The target is a nucleotide-binding, alpha-beta plait domain from Asteraceae.

Target sequence: MSWLLQVLLQGIPPNATIEDIERFLAGCDYDSSNIRLFFRQGASGSIRMALVNFLTPTAAMSAMITKNRGFCYNNQISMHVLQ

Starting antibody Fv, numbered sequentially along each chain: VH: EVQLVESGGSVVQPGRALRLSCAASGITFSDYNMYWVRQAPGKGLEWLGVILYDGRRTYYADSVKGRFTISRDNSKNTLYLQMNSLRIEDTAVYYCAKDLEPSEDIDARMDVWGQGTTVTVSS VL: QSVLTQPRSVSGSPGQSVTISCTGTSSDVLDDFDVSWYQQHPGKAPKFMIYDDSKRPSGVPDRFSGSKSGNTASLIISGLQAEDEADYYCSSETLRQPVVFGGGTQLTVL

This is the structural model for those sequences.
């Protein structure tokens, strides 16, 4: 397994673009070529998410400390480190 | 009528490079994410990668990451696959496919496929 | 190794129905993500048959239907015809990969 540390962003506005995610993550050391936006099906309908690869575990943890529960437009974003 | 036509497949030796093209017509090419998928003889479909509509982001399968590069030229309605350091196991028919709808999402709904171009890697 | 498991082969007689299954091998694959199905005749490109679990593209006969329950998706082919003899692939996504294919199922019409 050779991928970077991945962080899942939840609560993204349904119409958010990749640029909106980049703006939310301004100042973080993430892999800008590898942001993936998608919908996940939940019990109450579709949930907008983004998966972001970070360059190092330290960069991911720094982003968690500084950006978790921050806002993208009017939406509060929860961030989740995968594995 | 939407049409995708792959080209550039040939017989090459291991370690060489090859560039495939996929020409699109009948759509506004710059609206759609585009996929490369291959199929080795007698095997199933293998997703290789996807490039977003504006060419700014690409995603690769682990099996080809670092060796293959996907690009697009929206002014020429053309998708490309640059294959470097080719191996015998890269022998396959290579397909391009388009996403069903304009979207920044990648959801594996490939509604139009090309006919495929054959790459054979042998000494 | 595919995270989507399909039977290697299924068979049916003309006029009968068959079901081809597609099961996620890890948690939160098919339950959380939509499934597409593709048909492939020998020497031909895959054809888009079902998307968003159960929707048919224009031109696909209504004897092809799709469903999903939990982590298992199904392609149901009723009123089997000789031309339905082909390979069938499911596809979906996972949290880590935007595109995965099942291993494929060979349908034989006897």
């Amino acid at each position: 397994m050779s991928w970077l540390l991945q962080v899942l962003l939840q609560g993204i506005p349904p119409n958010a673009t990749i640029e909106d995610i980049e703006r939310f993550l301004a100042g973080c050391d993430y892999d800008s070529s590898n942001i993936r936006l998608f919908f996940r099906q939940g019990a109450s309908g579709s949930i907008r998410m983004a998966l972001v690869n970070f360059l190092t575990p330290t960069a991911a943890m720094s982003a968690m400390i500084t950006k978790n529960r921050g806002f993208c437009y009017n939406n509060q974003i929860s961030m989740h480190v995968l594995q | 009528e939407v049409q995708l036509v792959e080209s550039g497949g040939s017989v090459v030796q291991p370690g060489r490079a090859l560039r495939l093209s996929c020409a699109a017509s009948g759509i506004t090419f710059s609206d759609y994410n585009m996929y490369w998928v291959r199929q080795a003889p007698g095997k199933g479909l293998e997703w290789l990668g996807v490039i977003l509509y504006d060419g700014r982001r690409t995603y690769y399968a682990d099996s080809v990451k670092g060796r293959f590069t996907i690009s697009r030229d929206n002014s020429k309605n053309t998708l490309y696959l640059q294959m470097n350091s080719l191996r015998i196991e890269d022998t396959a028919v290579y397909y391009c496919a388009k996403d069903l709808e304009p979207s920044e999402d990648i959801d594996a709904r490939m509604d139009v496929w090309g006919q495929g171009t054959t790459v054979t890697v042998s000494s | 190794q595919s995270v989507l498991t399909q039977p290697r082969s299924v068979s049916g007689s003309p006029g009968q129905s068959v079901t081809i299954s597609c099961t996620g091998t890890s948690s939160d694959v098919l339950d959380d993500f939509d499934v597409s199905w593709y048909q492939q005749h020998p020497g031909k490109a895959p054809k888009f048959m079902i998307y968003d679990d159960s929707k048919r593209p224009s031109g696909v006969p209504d004897r092809f239907s799709g469903s999903k329950s939990g982590n298992t998706a199904s392609l149901i082919i009723s009123g089997l015809q000789a031309e339905d003899e082909a390979d069938y692939y499911c596809s979906s996504e996972t949290l880590r990969q935007p595109v995965v294919f099942g291993g494929g199922t060979q349908l034989t019409v006897l």

All structures and outcomes here are computed predictions, and none comes from a binding experiment.

The first trial, light-chain L95F, replaces a CDR-L3 leucine that rests on target Phe38 and hydrogen-bonds through its backbone to target Arg36. The replacement is predicted to be tolerated, with no gain, and is not kept. Phe95 retains both interactions and also reaches target Leu8, Leu51 and Leu82. Heavy-chain losses, including the salt bridge from Arg56 to target Glu22, may offset this wider hydrophobic contact.

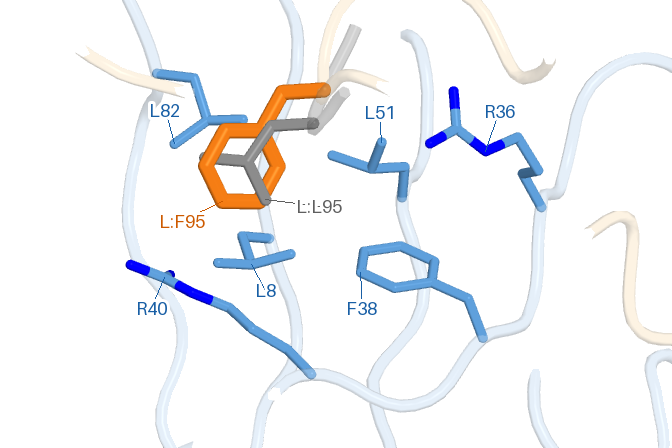
Light-chain L95F near target Arg36, Phe38 and Leu82, with the old side chain gray, the new one orange and target residues blue. Each close-up shows one of several predicted models, with close polar atoms joined by dashes; a bond that most other predictions lack is treated as absent in the text.

Light-chain D34T alters a CDR-L1 aspartate that only grazes target Gln41. Predicted binding is essentially unchanged, and the starting design remains the running best. Threonine makes the same marginal contact, suggesting that neither short side chain contributes much.

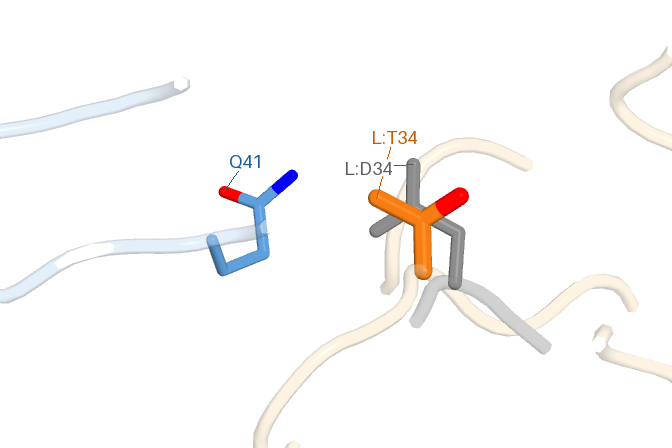
Light-chain D34T beside target Gln41.

Heavy-chain Y59A removes a CDR-H2 ring that lies against target Asn34, Ile35 and Arg36, along with its hydrogen bond to the Ile35 backbone. This is expected to hurt, and Tyr59 stays. The model cannot place the variant reliably, probably because a methyl group supplies neither the broad surface nor the hydroxyl.

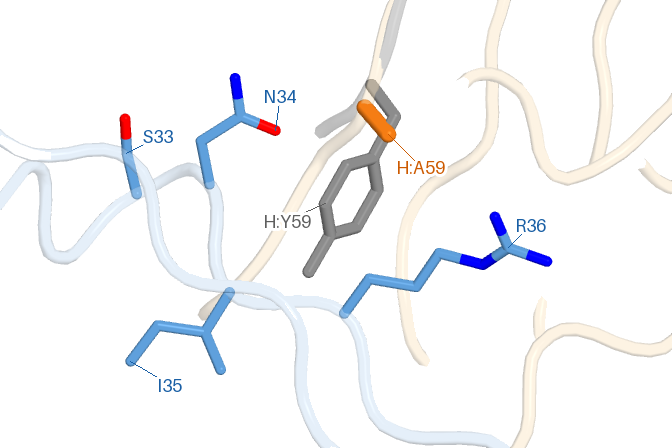
Heavy-chain Y59A with target Ser33, Asn34, Ile35 and Arg36.

Light-chain D34Y returns to the aspartate at the edge of target Gln41. Predicted binding is stronger, and the variant becomes the running best. Tyr34 packs against Gln41 and hydrogen-bonds to target Ser46, apparently spanning a gap that aspartate and threonine leave open. New hydrogen bonds also link light-chain Asp53 and Lys68 to Gln41, and heavy-chain Asp105 to the backbone of target Phe38.

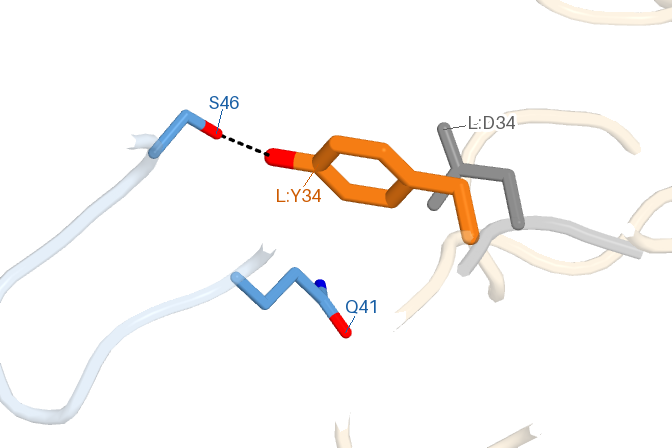
Light-chain D34Y with target Gln41 and Ser46.

Light-chain F33Y adds a hydroxyl to the CDR-L1 ring that contacts target Phe38 and Arg40. The effect is computed to be neutral, so Phe33 is retained. Tyrosine packs in the same way, and its hydroxyl finds no target partner. The light-chain hydrogen bonds just gained with target Ser46 and Gln41 disappear, which suggests that they are individually dispensable.

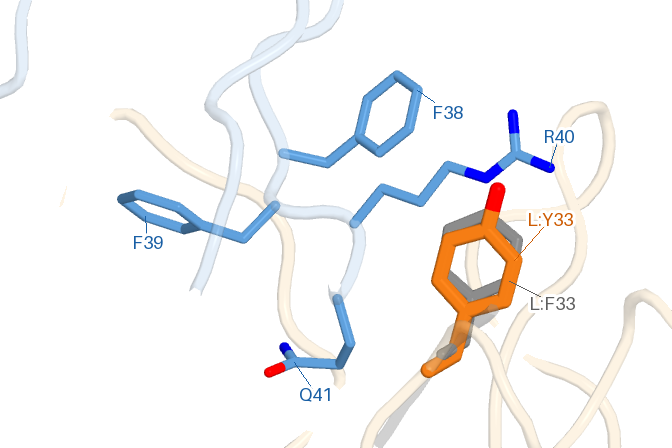
Light-chain F33Y near target Phe38 and Arg40.

In CDR-L2, light-chain D53L replaces an aspartate hydrogen-bonded to target Gln41. The replacement is predicted to be advantageous and joins the running best. Leu53 hardly reaches Gln41, but light-chain Asp32 now packs against that residue, and light-chain Tyr34 against target Phe39 and Arg40. Some packing on target Arg36 and Phe38 is lost. The benefit may be indirect, arising from a different seating of CDR-L1.

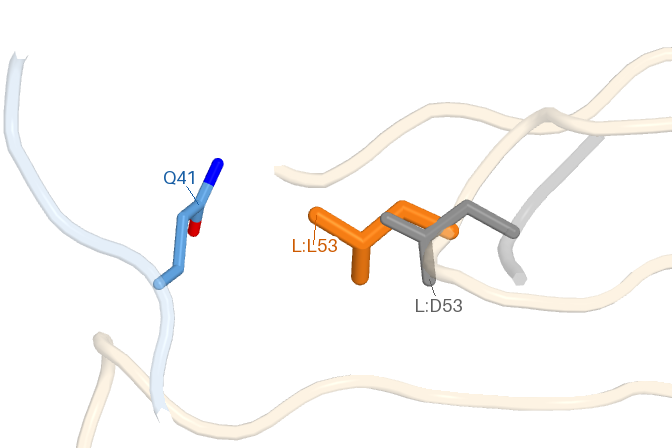
Light-chain D53L beside target Gln41.

Heavy-chain R57Y changes a CDR-H2 arginine that touches target Ile18, forms a salt bridge with target Glu22 and hydrogen-bonds to the backbone of target Ser32. The variant is less likely to bind, by the model, and is dropped. Tyrosine keeps the Ile18 contact and Ser32 bond and covers more of the Ser32–Ile35 loop, but offers Glu22 only a neutral hydrogen bond. Charge pairing appears to matter more here than added surface.

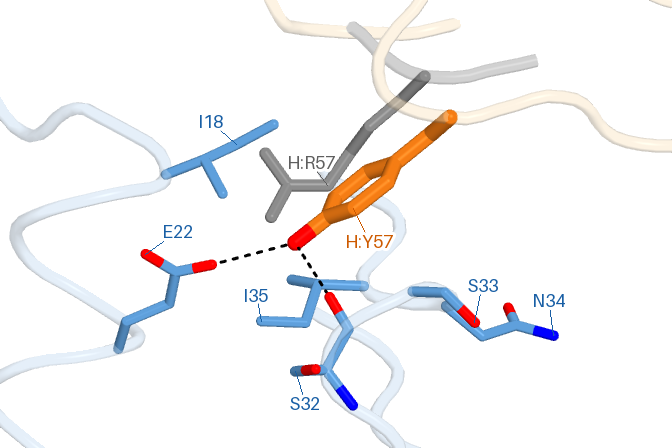
Heavy-chain R57Y with target Ile18, Glu22 and Ser32.

The next trial combines heavy-chain D99A with light-chain V29S + F33L + Q97A. Light-chain Phe33 rests on target Arg40 and light-chain Gln97 brushes target Arg36, while the other two positions have no persistent target contact. The combination is computed to be favorable, and all four replacements enter the running best. Their own contacts change little, but light-chain Glu93 gains salt bridges to both arginines and light-chain Leu95 regains target Phe38. Smaller side chains may let the loops settle differently, although no single replacement can be credited.

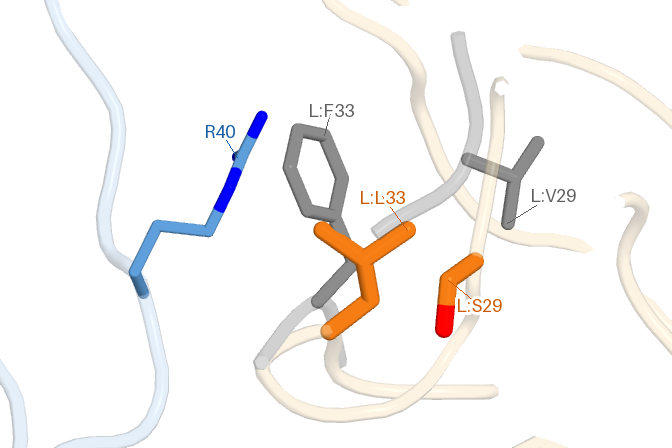
Light-chain V29S + F33L with target Arg40.

Light-chain D31K reverses the charge of a CDR-L1 residue in only glancing contact with target Gln41. Predicted binding is much weaker, and Asp31 stays. No reliable complex emerges, an effect the original contact does not explain. Lysine may be repelled by a target face bearing Arg36 and Arg40, or may disturb the loop's shape.

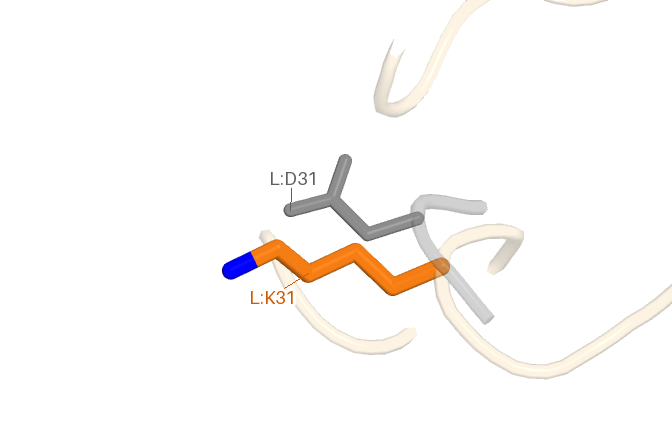
Light-chain D31K overlaid on the earlier design's pose, with no target residue near enough to show.

Heavy-chain D105K is then tested with light-chain D31K + D32N + L95I. Heavy-chain Asp105, in CDR-H3, lies along target Leu37–Phe39, bonds to the Phe38 backbone and pairs with target Arg48. Light-chain Asp32 pairs with target Arg40 and bonds backbone to backbone with target Gln41, which light-chain Asp31 skims. Light-chain Leu95 contacts target Arg36, Phe38 and Leu82.

The set is predicted to be severely damaging and is discarded. Its binding position is uncertain. Removing acids that face arginines is a plausible cause, but D31K alone produces a large predicted loss, so the other contributions cannot be separated.

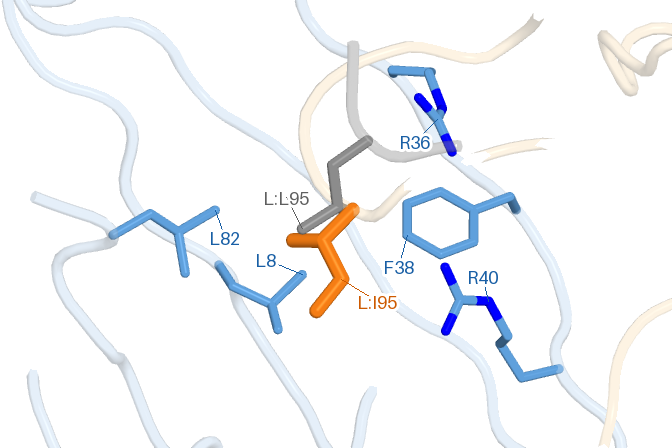
Light-chain L95I from this combination, near target Arg36, Phe38 and Leu82.

Light-chain L95I alone changes the branching of the leucine that packs against target Phe38 and Leu82. It is computed to be unfavorable, leaving Leu95 in place. Isoleucine keeps those contacts and the backbone bond to target Arg36, and adds target Leu51, so lost contacts are not the explanation. Since phenylalanine was tolerated earlier, branching next to the backbone may be what suits this position poorly.

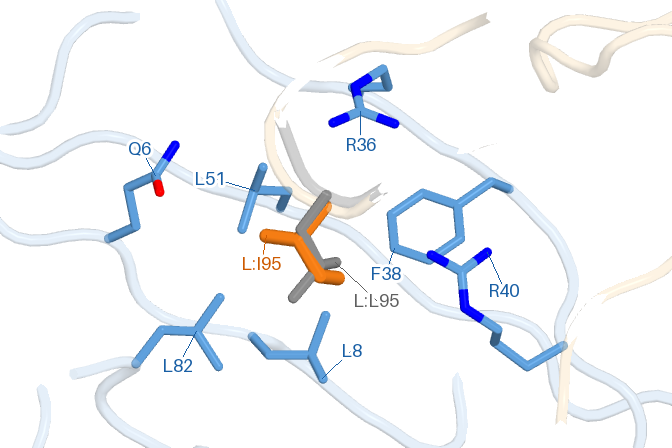
Light-chain L95I with target Arg36, Phe38, Leu51 and Leu82.

Light-chain L53D restores the original aspartate in place of a leucine that scarcely meets target Gln41. The reversion is predicted to be tolerated without benefit, and the running best keeps Leu53. Asp53 and the backbone of light-chain Leu33 gain hydrogen bonds to Gln41, while light-chain Lys68 loses its own. Leucine's earlier advantage thus seems to depend on the surrounding sequence.

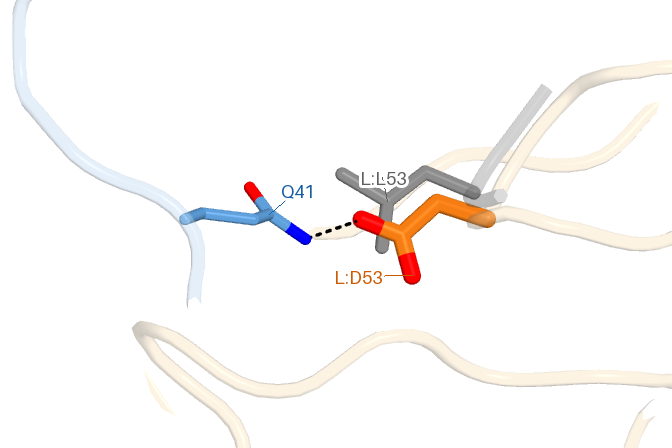
Light-chain L53D beside target Gln41.

Heavy-chain R57Y is repeated on the current running best, where the arginine still engages target Ile18, Glu22 and Ser32. Predicted binding is again weaker, and Arg57 is retained. Tyrosine spreads over target Ser32–Ile35 but gives up the Glu22 salt bridge, and light-chain Glu93 and Thr94 lose their bonds to target Arg36. The repeated result supports a preference for positive charge opposite Glu22.

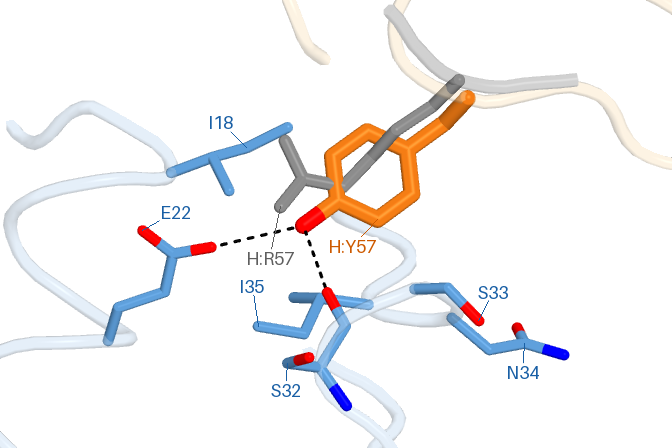
Heavy-chain R57Y with target Ile18, Glu22 and the Ser32–Ile35 loop.

Light-chain L33D puts an acid in place of the leucine lying against target Arg40. It is expected to hurt greatly and is not adopted. The model finds no dependable docking arrangement, despite the opposite charges. Phenylalanine, tyrosine and leucine are all accommodated here, so the position probably needs nonpolar bulk against the arginine's hydrocarbon stem.

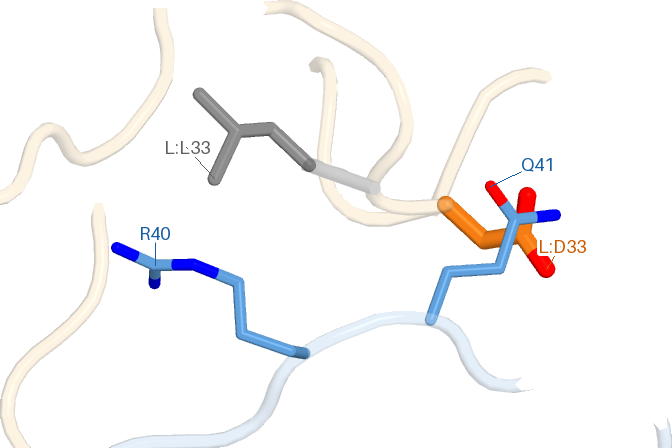
Light-chain L33D overlaid on the earlier design's pose, with target Arg40 and Gln41.

Light-chain T94A shortens a CDR-L3 residue whose backbone hydrogen-bonds to target Arg36. The variant is far less likely to bind, by the model, so Thr94 stays. No convincing complex is obtained, although alanine has the same backbone groups. The contacts do not account for this, but the threonine side chain may hold the loop in shape.

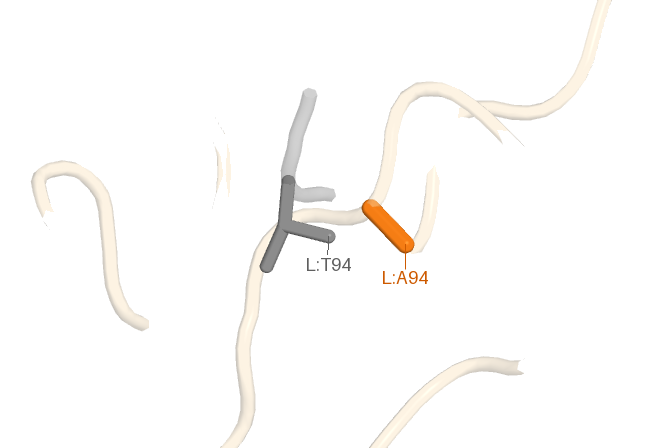
Light-chain T94A, with no target residue near enough to show.

Light-chain D32L replaces the aspartate that packs and forms a salt bridge with target Arg40 and shares a backbone hydrogen bond with target Gln41. The replacement is predicted to be strongly damaging and is set aside. Leu32 makes no lasting target contact. Light-chain Lys68 also loses its bond to Gln41, and light-chain Glu93 its salt bridge to target Arg36, suggesting that the aspartate anchors the wider light-chain interface.

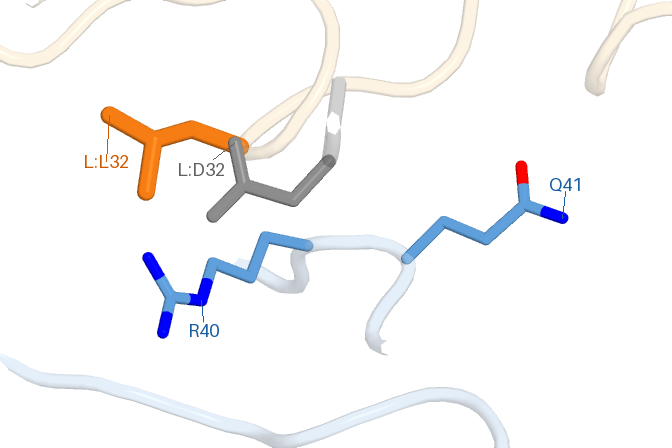
Light-chain D32L with target Arg40 and Gln41.

The best design overall carries heavy-chain D99A and light-chain V29S + F33L + D34Y + D53L + Q97A. Its predicted binding is much stronger than that of the starting design, and its interface is modelled with confidence.

Final sequence: VH: EVQLVESGGSVVQPGRALRLSCAASGITFSDYNMYWVRQAPGKGLEWLGVILYDGRRTYYADSVKGRFTISRDNSKNTLYLQMNSLRIEDTAVYYCAKALEPSEDIDARMDVWGQGTTVTVSS VL: QSVLTQPRSVSGSPGQSVTISCTGTSSDSLDDLYVSWYQQHPGKAPKFMIYDLSKRPSGVPDRFSGSKSGNTASLIISGLQAEDEADYYCSSETLRAPVVFGGGTQLTVL

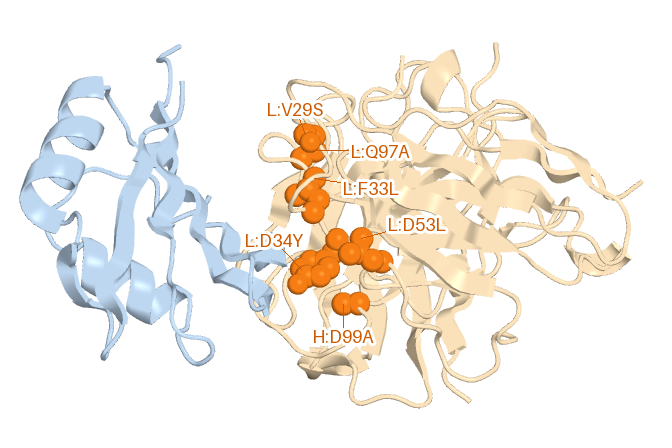
The final complex, with the target pale blue, the binder pale orange and side chains that differ from the start as orange spheres.

The predictions favor a binder that complements the target's charges along and beside its Arg36–Gln41 strand. Light-chain Asp32 and Glu93 provide acids for target Arg40 and Arg36, and heavy-chain Asp105 for target Arg48, though only Asp32 is tested alone. Target Glu22 prefers arginine to tyrosine at heavy-chain 57. Tyrosine suits heavy-chain 59, against target Asn34–Arg36, and light-chain 34, where it reaches target Gln41 and Ser46. Light-chain 33 needs a nonpolar or aromatic side chain against target Arg40, and light-chain 95 favors leucine or phenylalanine over isoleucine near target Phe38.

The model argues against removing the charge at light-chain 32, adding an acid at light-chain 33, or trimming heavy-chain Tyr59. It also disfavors lysine at light-chain 31 and alanine at light-chain 94, where the original side chains appear to matter despite little direct contact with the target.